Researcher: The target is a bacterial transcriptional regulator of the ArsR family. Its site spans helices and an adjoining pair of strands joined by a loop.

The target sequence is MPTMLPLLGQDACGLELARPAIEADAAEALALRVKALADPTRLRLLSIVAAAEAGEACVCDLTEPVGLSQPTVSHHLRVLTDAGFLERTKRGTWAYYRLVDGSLDALTARIAAI

The starting minibinder, of 84 residues, is QSEESRKIFNYLEDVLSLMAAEAVKQNGSPEDAKKQFLESVKNFMKTEDYKEAYKKLSPEDKKELEKSIKELADIAAEIVKRRQ

In silico complex, binder last:
């Protein structure tokens, strides 16, 4: 009876990869960042903050453009900050948000390398 | 104290700041701005979202939140007063 060598000479049925697939922990980390952006309001908030002439936006200016309740806007800002896209800095009374430099580029590159 | 408490505090503080900004925008009287702000805070405190967030705060962050409410009420009135 042939040994395992005939398996090498047979038409095997199975999945073969040309390169390593993304690993589970990396997929989980990537999915968390993608989920943070998978919302029209969060994309709008990011765009507004990124487009601000001063390079940052006061939290007090972020409700009007999106027309949502204060807890809803604050929730979205927290999701974006926790995912590493925004940075919050308190200055006196008010908090300011700025886009974390390179955060969107890093996500884009990671998605492209899937 | 804990990083989780500070993140929740930042969320709550932003809600309060946004409520103060709205009160300033909608009122021409310092007294009315303060009243609207405090009423908005009272209504927010009745929500389940607030109650769940609040109990996750450290004792120090709870105390700081109460202080922030008082300060924001005064700041809202002051901003309106300066416009006059």
């Amino acid at each position: 009876m042939p040994t395992m060598l005939p398996l090498l000479g047979q038409d095997a049925c199975g999945l073969e990869l040309a390169r390593p697939a993304i690993e589970a922990d990396a997929a989980e980390a990537l999915a968390l960042r993608v989920k943070a952006l998978a919302d029209p309001t969060r994309l709008r908030l990011l765009s507004i903050v990124a487009a601000a002439e001063a390079g940052e936006a006061c939290v007090c200016d972020l409700t009007e453009p999106v027309g949502l309740s204060q807890p809803t806007v604050s929730h979205h800002l927290r999701v974006l900050t926790d995912a590493g896209f925004l940075e919050r800095t308190k200055r006196g009374t008010w908090a300011y948000y700025r886009l974390v430099d390179g955060s969107l580029d890093a996500l884009t590159a990671r998605i492209a390398a899937i | 104290q804990s990083e989780e408490s500070r993140k929740i505090f930042n969320y709550l503080e932003d809600v309060l700041s946004l409520m103060a900004a709205e009160a300033v925008k909608q009122n021409g009287s310092p007294e009315d701005a303060k009243k609207q702000f405090l009423e908005s805070v009272k209504n927010f405190m009745k929500t389940e979202d607030y109650k769940e967030a609040y109990k996750k705060l450290s004792p120090e962050d709870k105390k700081e939140l109460e202080k922030s409410i008082k300060e924001l009420a005064d700041i809202a009135a002051e901003i309106v007063k300066r416009r006059q």

Modeller: All structures and effects here are computed, with outcomes judged from interface scores rather than experiments. Each design is compared with the best so far, the template.

Researcher: What do K7N and E22V do together?

Modeller: Binder Lys7 forms a salt bridge with target Asp82, while binder Glu22 grazes target Gln70. The modelled interaction gets weaker, and no reliable pose emerges. Losing the salt bridge may matter, but neither change is isolated.

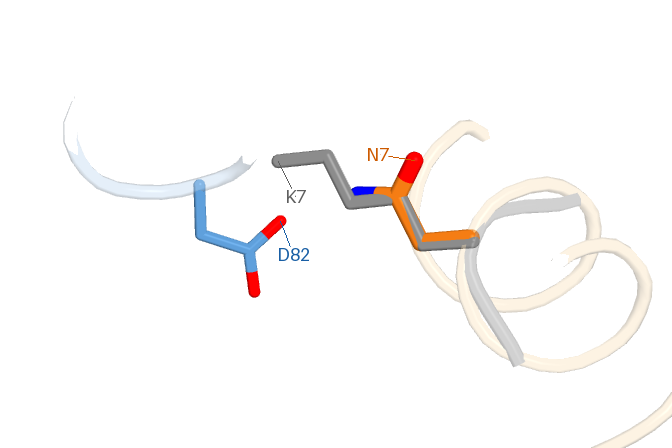
K7N near target Asp82, with the old side chain gray, the new one orange and target residues blue. Only one of the repeated predictions is pictured each time, with dashes for its possible hydrogen bonds; the text follows the consensus of the predictions, so the two can differ.

Researcher: And L18M?

Modeller: Leu18, on the binder's first helix, rests against target Val59, Cys60, Gln70 and Val73. This design is far superior by the score and becomes the template. Methionine trades target Cys60 for Ser74 and keeps the rest. Its flexible, unbranched chain probably fits this partly hydrophobic patch better.

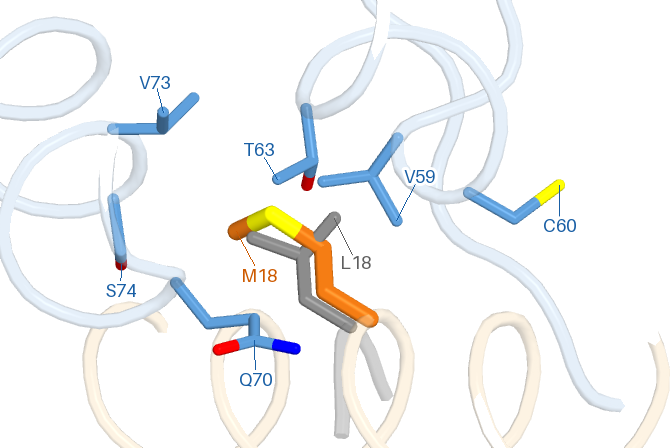
L18M among target Val59, Cys60, Gln70, Val73 and Ser74.

Researcher: What about M19Q, next door?

Modeller: Binder Met19 lies against target Gln70. By the score, glutamine is inferior. It only brushes Gln70, suggesting that useful packing is lost.

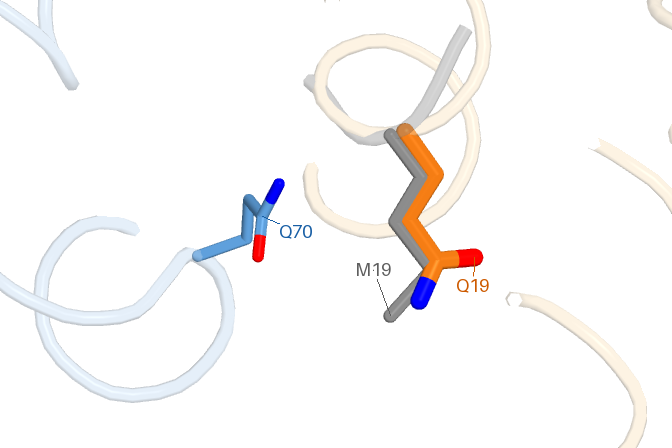
M19Q beside target Gln70.

Researcher: How does N10A fare?

Modeller: Binder Asn10 leans on target Arg88 and hydrogen-bonds to it. The modelled interaction gets much weaker, with no dependable pose. Alanine's methyl group cannot make that bond, which is the likely cost.

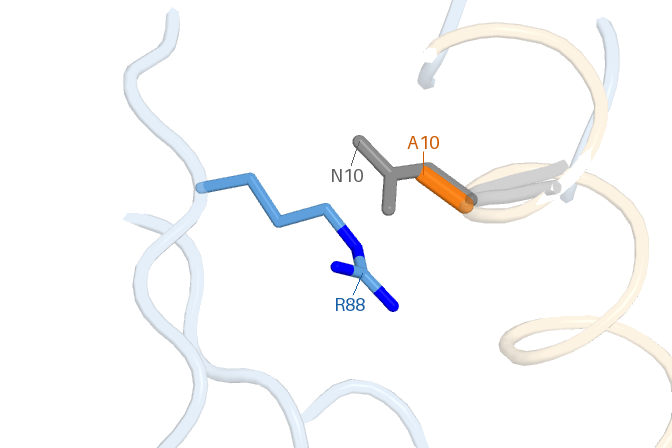
N10A beside target Arg88.

Researcher: What happens with D14L?

Modeller: Binder Asp14, midway along the first helix, forms a salt bridge with target Arg88, hydrogen-bonds to target Tyr97, and contacts both that ring and target Val59. Leucine is far inferior by the score. The binder's placement becomes uncertain, presumably because a hydrocarbon side chain supplies neither polar interaction.

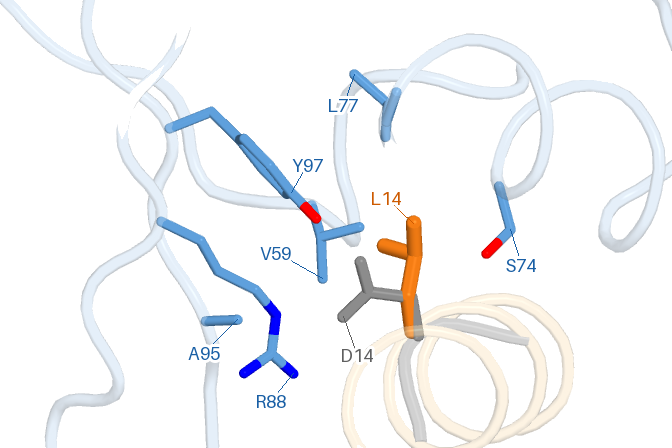
D14L with target Val59, Arg88 and Tyr97.

Researcher: And V15E?

Modeller: Binder Val15 sits against target Gln70 and Pro71. With glutamate, the modelled interaction weakens sharply and the pose is unresolved. A longer, charged side chain may be hard to accommodate so close to the target's helix.

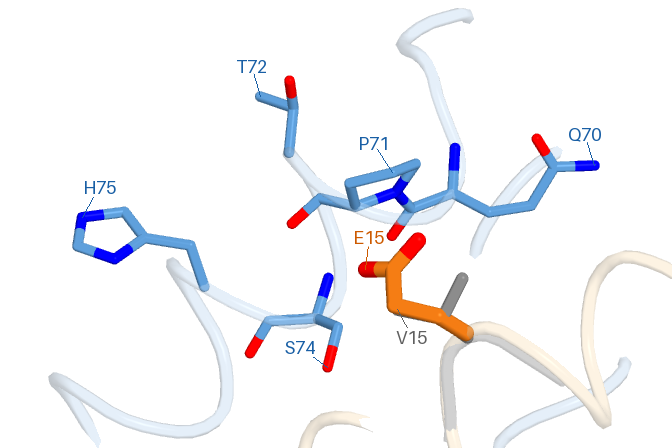
V15E near target Gln70, Pro71 and Ser74.

Researcher: What comes of pairing D14G with F44P?

Modeller: Binder Asp14 engages target Arg88 and Tyr97, and Phe44, on the binder's second helix, touches target Pro71. The pair is far inferior by the score and gives no trustworthy pose. Both changes remove contacting side chains, and glycine and proline can each destabilize helices, so either could be responsible.

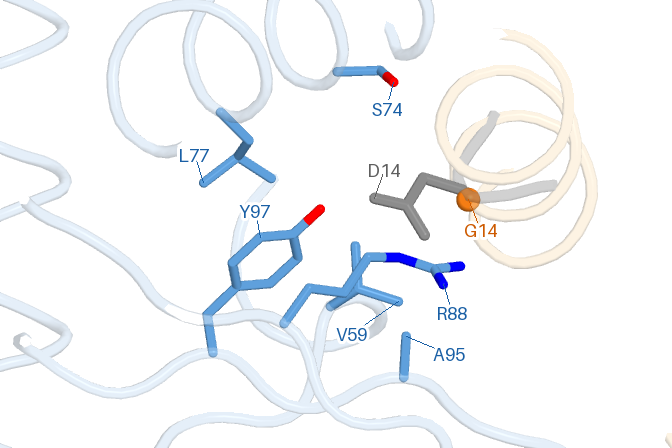
D14G with target Val59, Arg88 and Tyr97.

Researcher: What does I8N do?

Modeller: Ile8, early in the binder's first helix, hardly reaches target Arg78. The modelled interaction gets stronger, so Asn8 joins Met18 in the template. Asparagine hydrogen-bonds to Arg78, and its amide probably suits that charged group better than a hydrocarbon does.

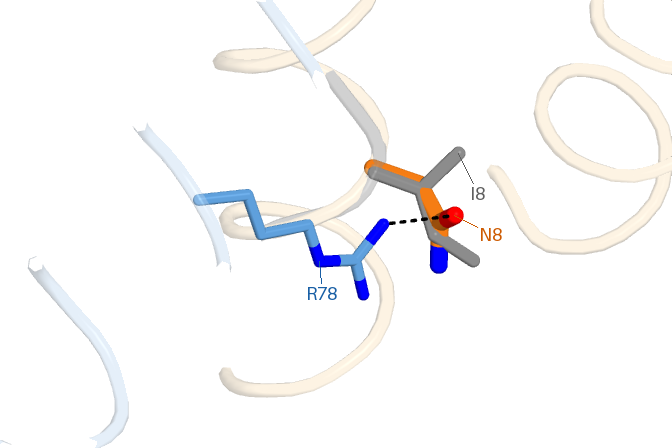
I8N beside target Arg78.

Researcher: How about D14N?

Modeller: Binder Asp14 pairs its charge with target Arg88 and hydrogen-bonds to target Tyr97. By the score, this design is far inferior, and it cannot be placed reliably. Asparagine is nearly the same size and can still hydrogen-bond, which points to a need for the charged carboxylate itself.

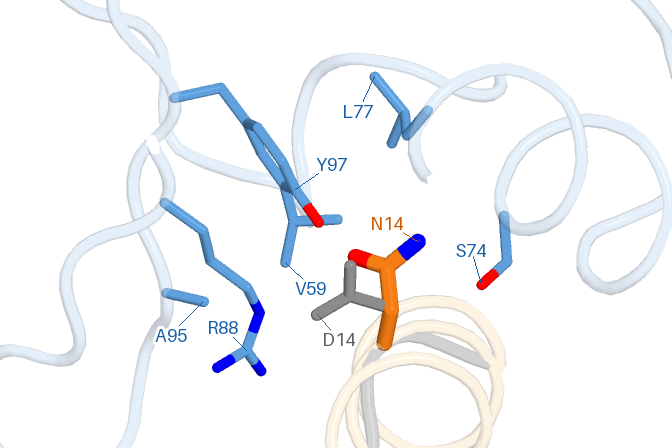
D14N with target Val59, Arg88 and Tyr97.

Researcher: And Y11Q?

Modeller: Binder Tyr11 lies across target Ser74 and His75, with a hydrogen bond to Ser74 that involves the backbone. The modelled interaction becomes far weaker, leaving the pose in doubt. Glutamine likely cannot replace the ring's broad surface.

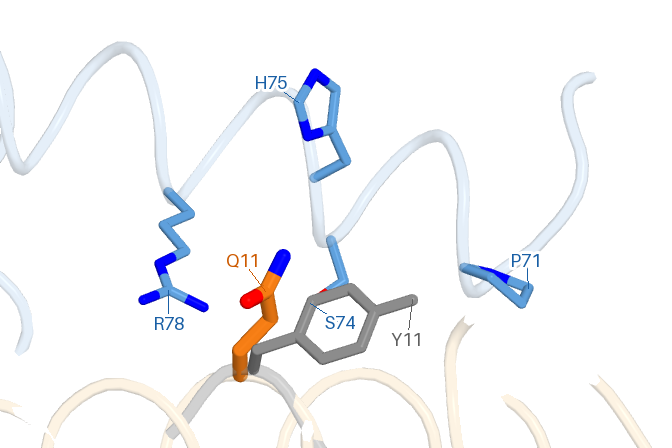
Y11Q near target Pro71, Ser74, His75 and Arg78.

Researcher: What follows from V15L with I79T?

Modeller: Binder Val15 contacts target Gln70 and Pro71, while Ile79, on the binder's fourth helix, skims target Trp94. The result is far inferior by the score. Leu15 additionally reaches target Ser74, and Thr79 makes no lasting contact. Elsewhere, binder Met18 gains a backbone hydrogen bond to target Gln70, and binder Ile75 meets target Trp94. However, binder Tyr11, Met18 and Met19 lose their packing against target His75, Val59 and Gln70, respectively. The larger leucine may displace its neighbours, though I79T could share the blame.

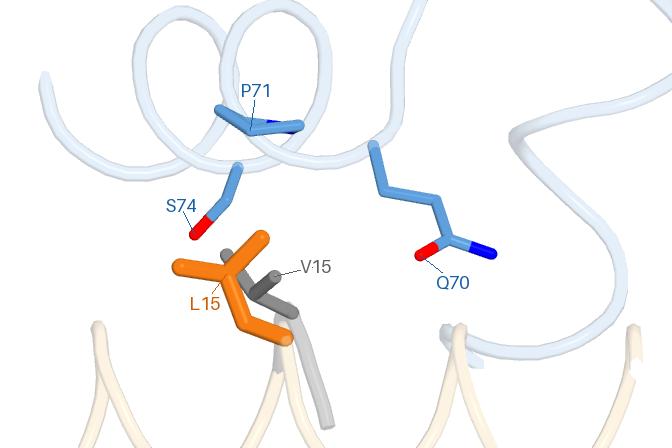
V15L with target Gln70, Pro71 and Ser74.

Researcher: What about M18I?

Modeller: Binder Met18 nestles among target Val59, Gln70, Val73 and Ser74. Isoleucine makes the modelled interaction much weaker. It picks up target Thr63 but gives up Val73 and Ser74. Binder Ala21 shifts from target Cys60 to Trp94, binder Leu72 leaves that tryptophan, and binder Glu22 gains packing and a hydrogen bond with target Gln70. Like leucine, isoleucine is branched and probably lacks methionine's reach.

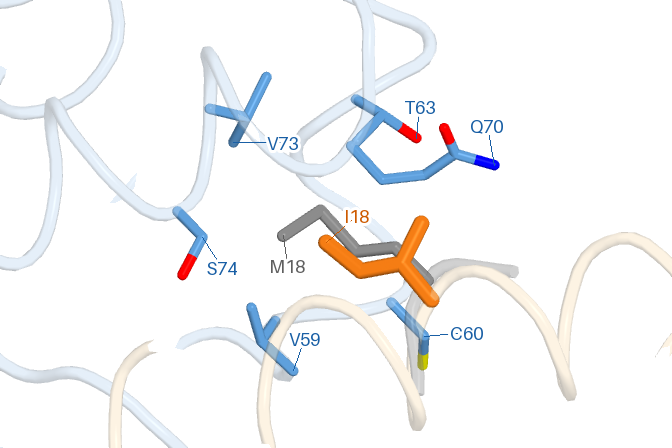
M18I among target Val59, Thr63, Gln70, Val73 and Ser74.

Researcher: And D14G combined with I75T?

Modeller: Binder Asp14 bonds with target Arg88 and Tyr97, and Ile75, on the binder's fourth helix, touches Thr93 in the target's loop. This design is far inferior by the score, with no clear pose. Given the other Asp14 changes, losing the carboxylate could be enough, leaving threonine's effect unknown.

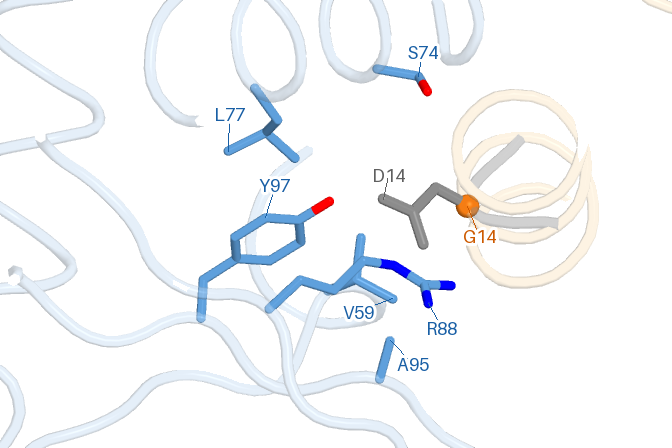
D14G near target Val59, Arg88 and Tyr97.

Researcher: How do N8K and K42D fare together?

Modeller: Binder Asn8 hydrogen-bonds to target Arg78, whereas Lys42, on the binder's second helix, has no consistent target contact. The modelled interaction weakens greatly, and the arrangement is uncertain. Lysine may repel Arg78, but an indirect effect of K42D cannot be excluded.

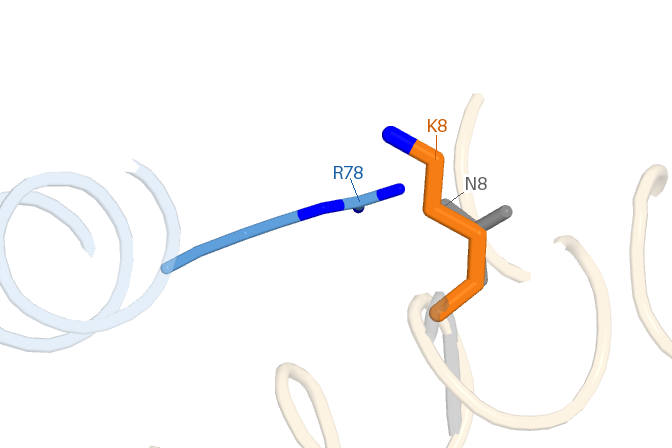
N8K beside target Arg78.

Researcher: What do M19Y and I75E do?

Modeller: Binder Met19 rests on target Gln70, and binder Ile75 on target Thr93. The pair is superior by the score, and both changes enter the template. Tyr19 keeps the Gln70 contact, Glu75 touches target Trp94 as well as Thr93, and binder Ala20 also meets Trp94. Fuller coverage of that ring may help, although this design alone cannot apportion the credit.

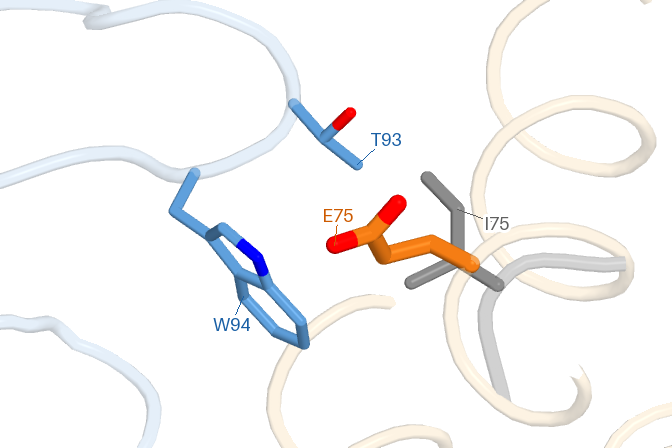
I75E with target Thr93 and Trp94.

Researcher: What if E75I restores the isoleucine while binder Tyr19 stays?

Modeller: Binder Glu75 spans target Thr93 and Trp94. On reversal, the modelled interaction gets far weaker. Ile75 touches only Thr93, and binder Leu72 loses its own contact with that threonine. Glutamate therefore matters in this background, perhaps by seating the fourth helix against the loop. Nothing shows that Tyr19 helps by itself.

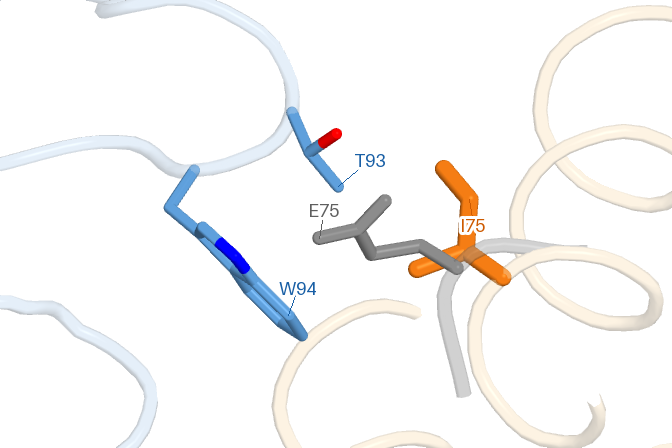
E75I with target Thr93 and Trp94.

Researcher: Which design is best overall?

Modeller: The one carrying I8N, L18M, M19Y and I75E. It is far superior to the start by the score, and its interface is predicted with confidence.

Its sequence is QSEESRKNFNYLEDVLSMYAAEAVKQNGSPEDAKKQFLESVKNFMKTEDYKEAYKKLSPEDKKELEKSIKELADEAAEIVKRRQ

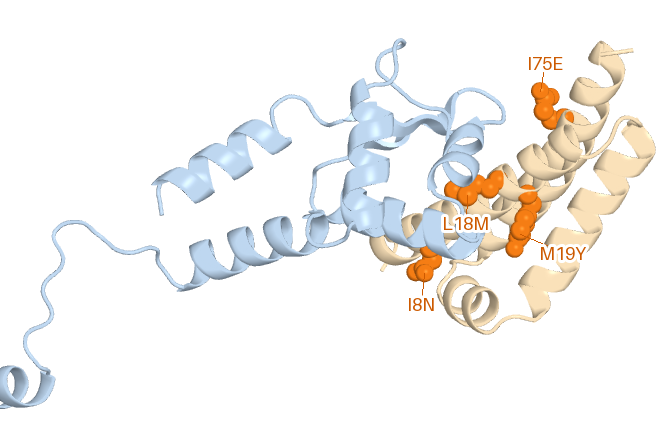
The whole final complex, with the target pale blue, the binder pale orange and side chains that differ from the start as orange spheres.

Researcher: So what does this target want from a binder?

Modeller: The predictions favor a first helix that answers the target's arginines with acidic or neutral polar groups: binder Asp14 and Asn10 for target Arg88, and binder Asn8 for target Arg78. Salt bridges flank these, from binder Lys7 to target Asp82, binder Glu13 to target Arg88 and Lys90, and binder Lys25 to target Glu64, though none is tested alone.

For packing, they favor an aromatic Tyr11 over target Ser74 and His75, a compact Val15 against target Gln70 and Pro71, and a flexible Met18 reaching from target Val59 to Ser74. On the binder's fourth helix, Glu75 is preferred to isoleucine beside target Thr93 and Trp94, at least with binder Tyr19 present.

On the binder, they argue against removing the charge at 14, shortening 10, losing the ring at 11, or placing glutamate at 15, a branched residue at 18 or glutamine at 19. Lysine at 8, leucine at 15 and proline at 44 also look unfavorable, but that evidence comes only from paired changes.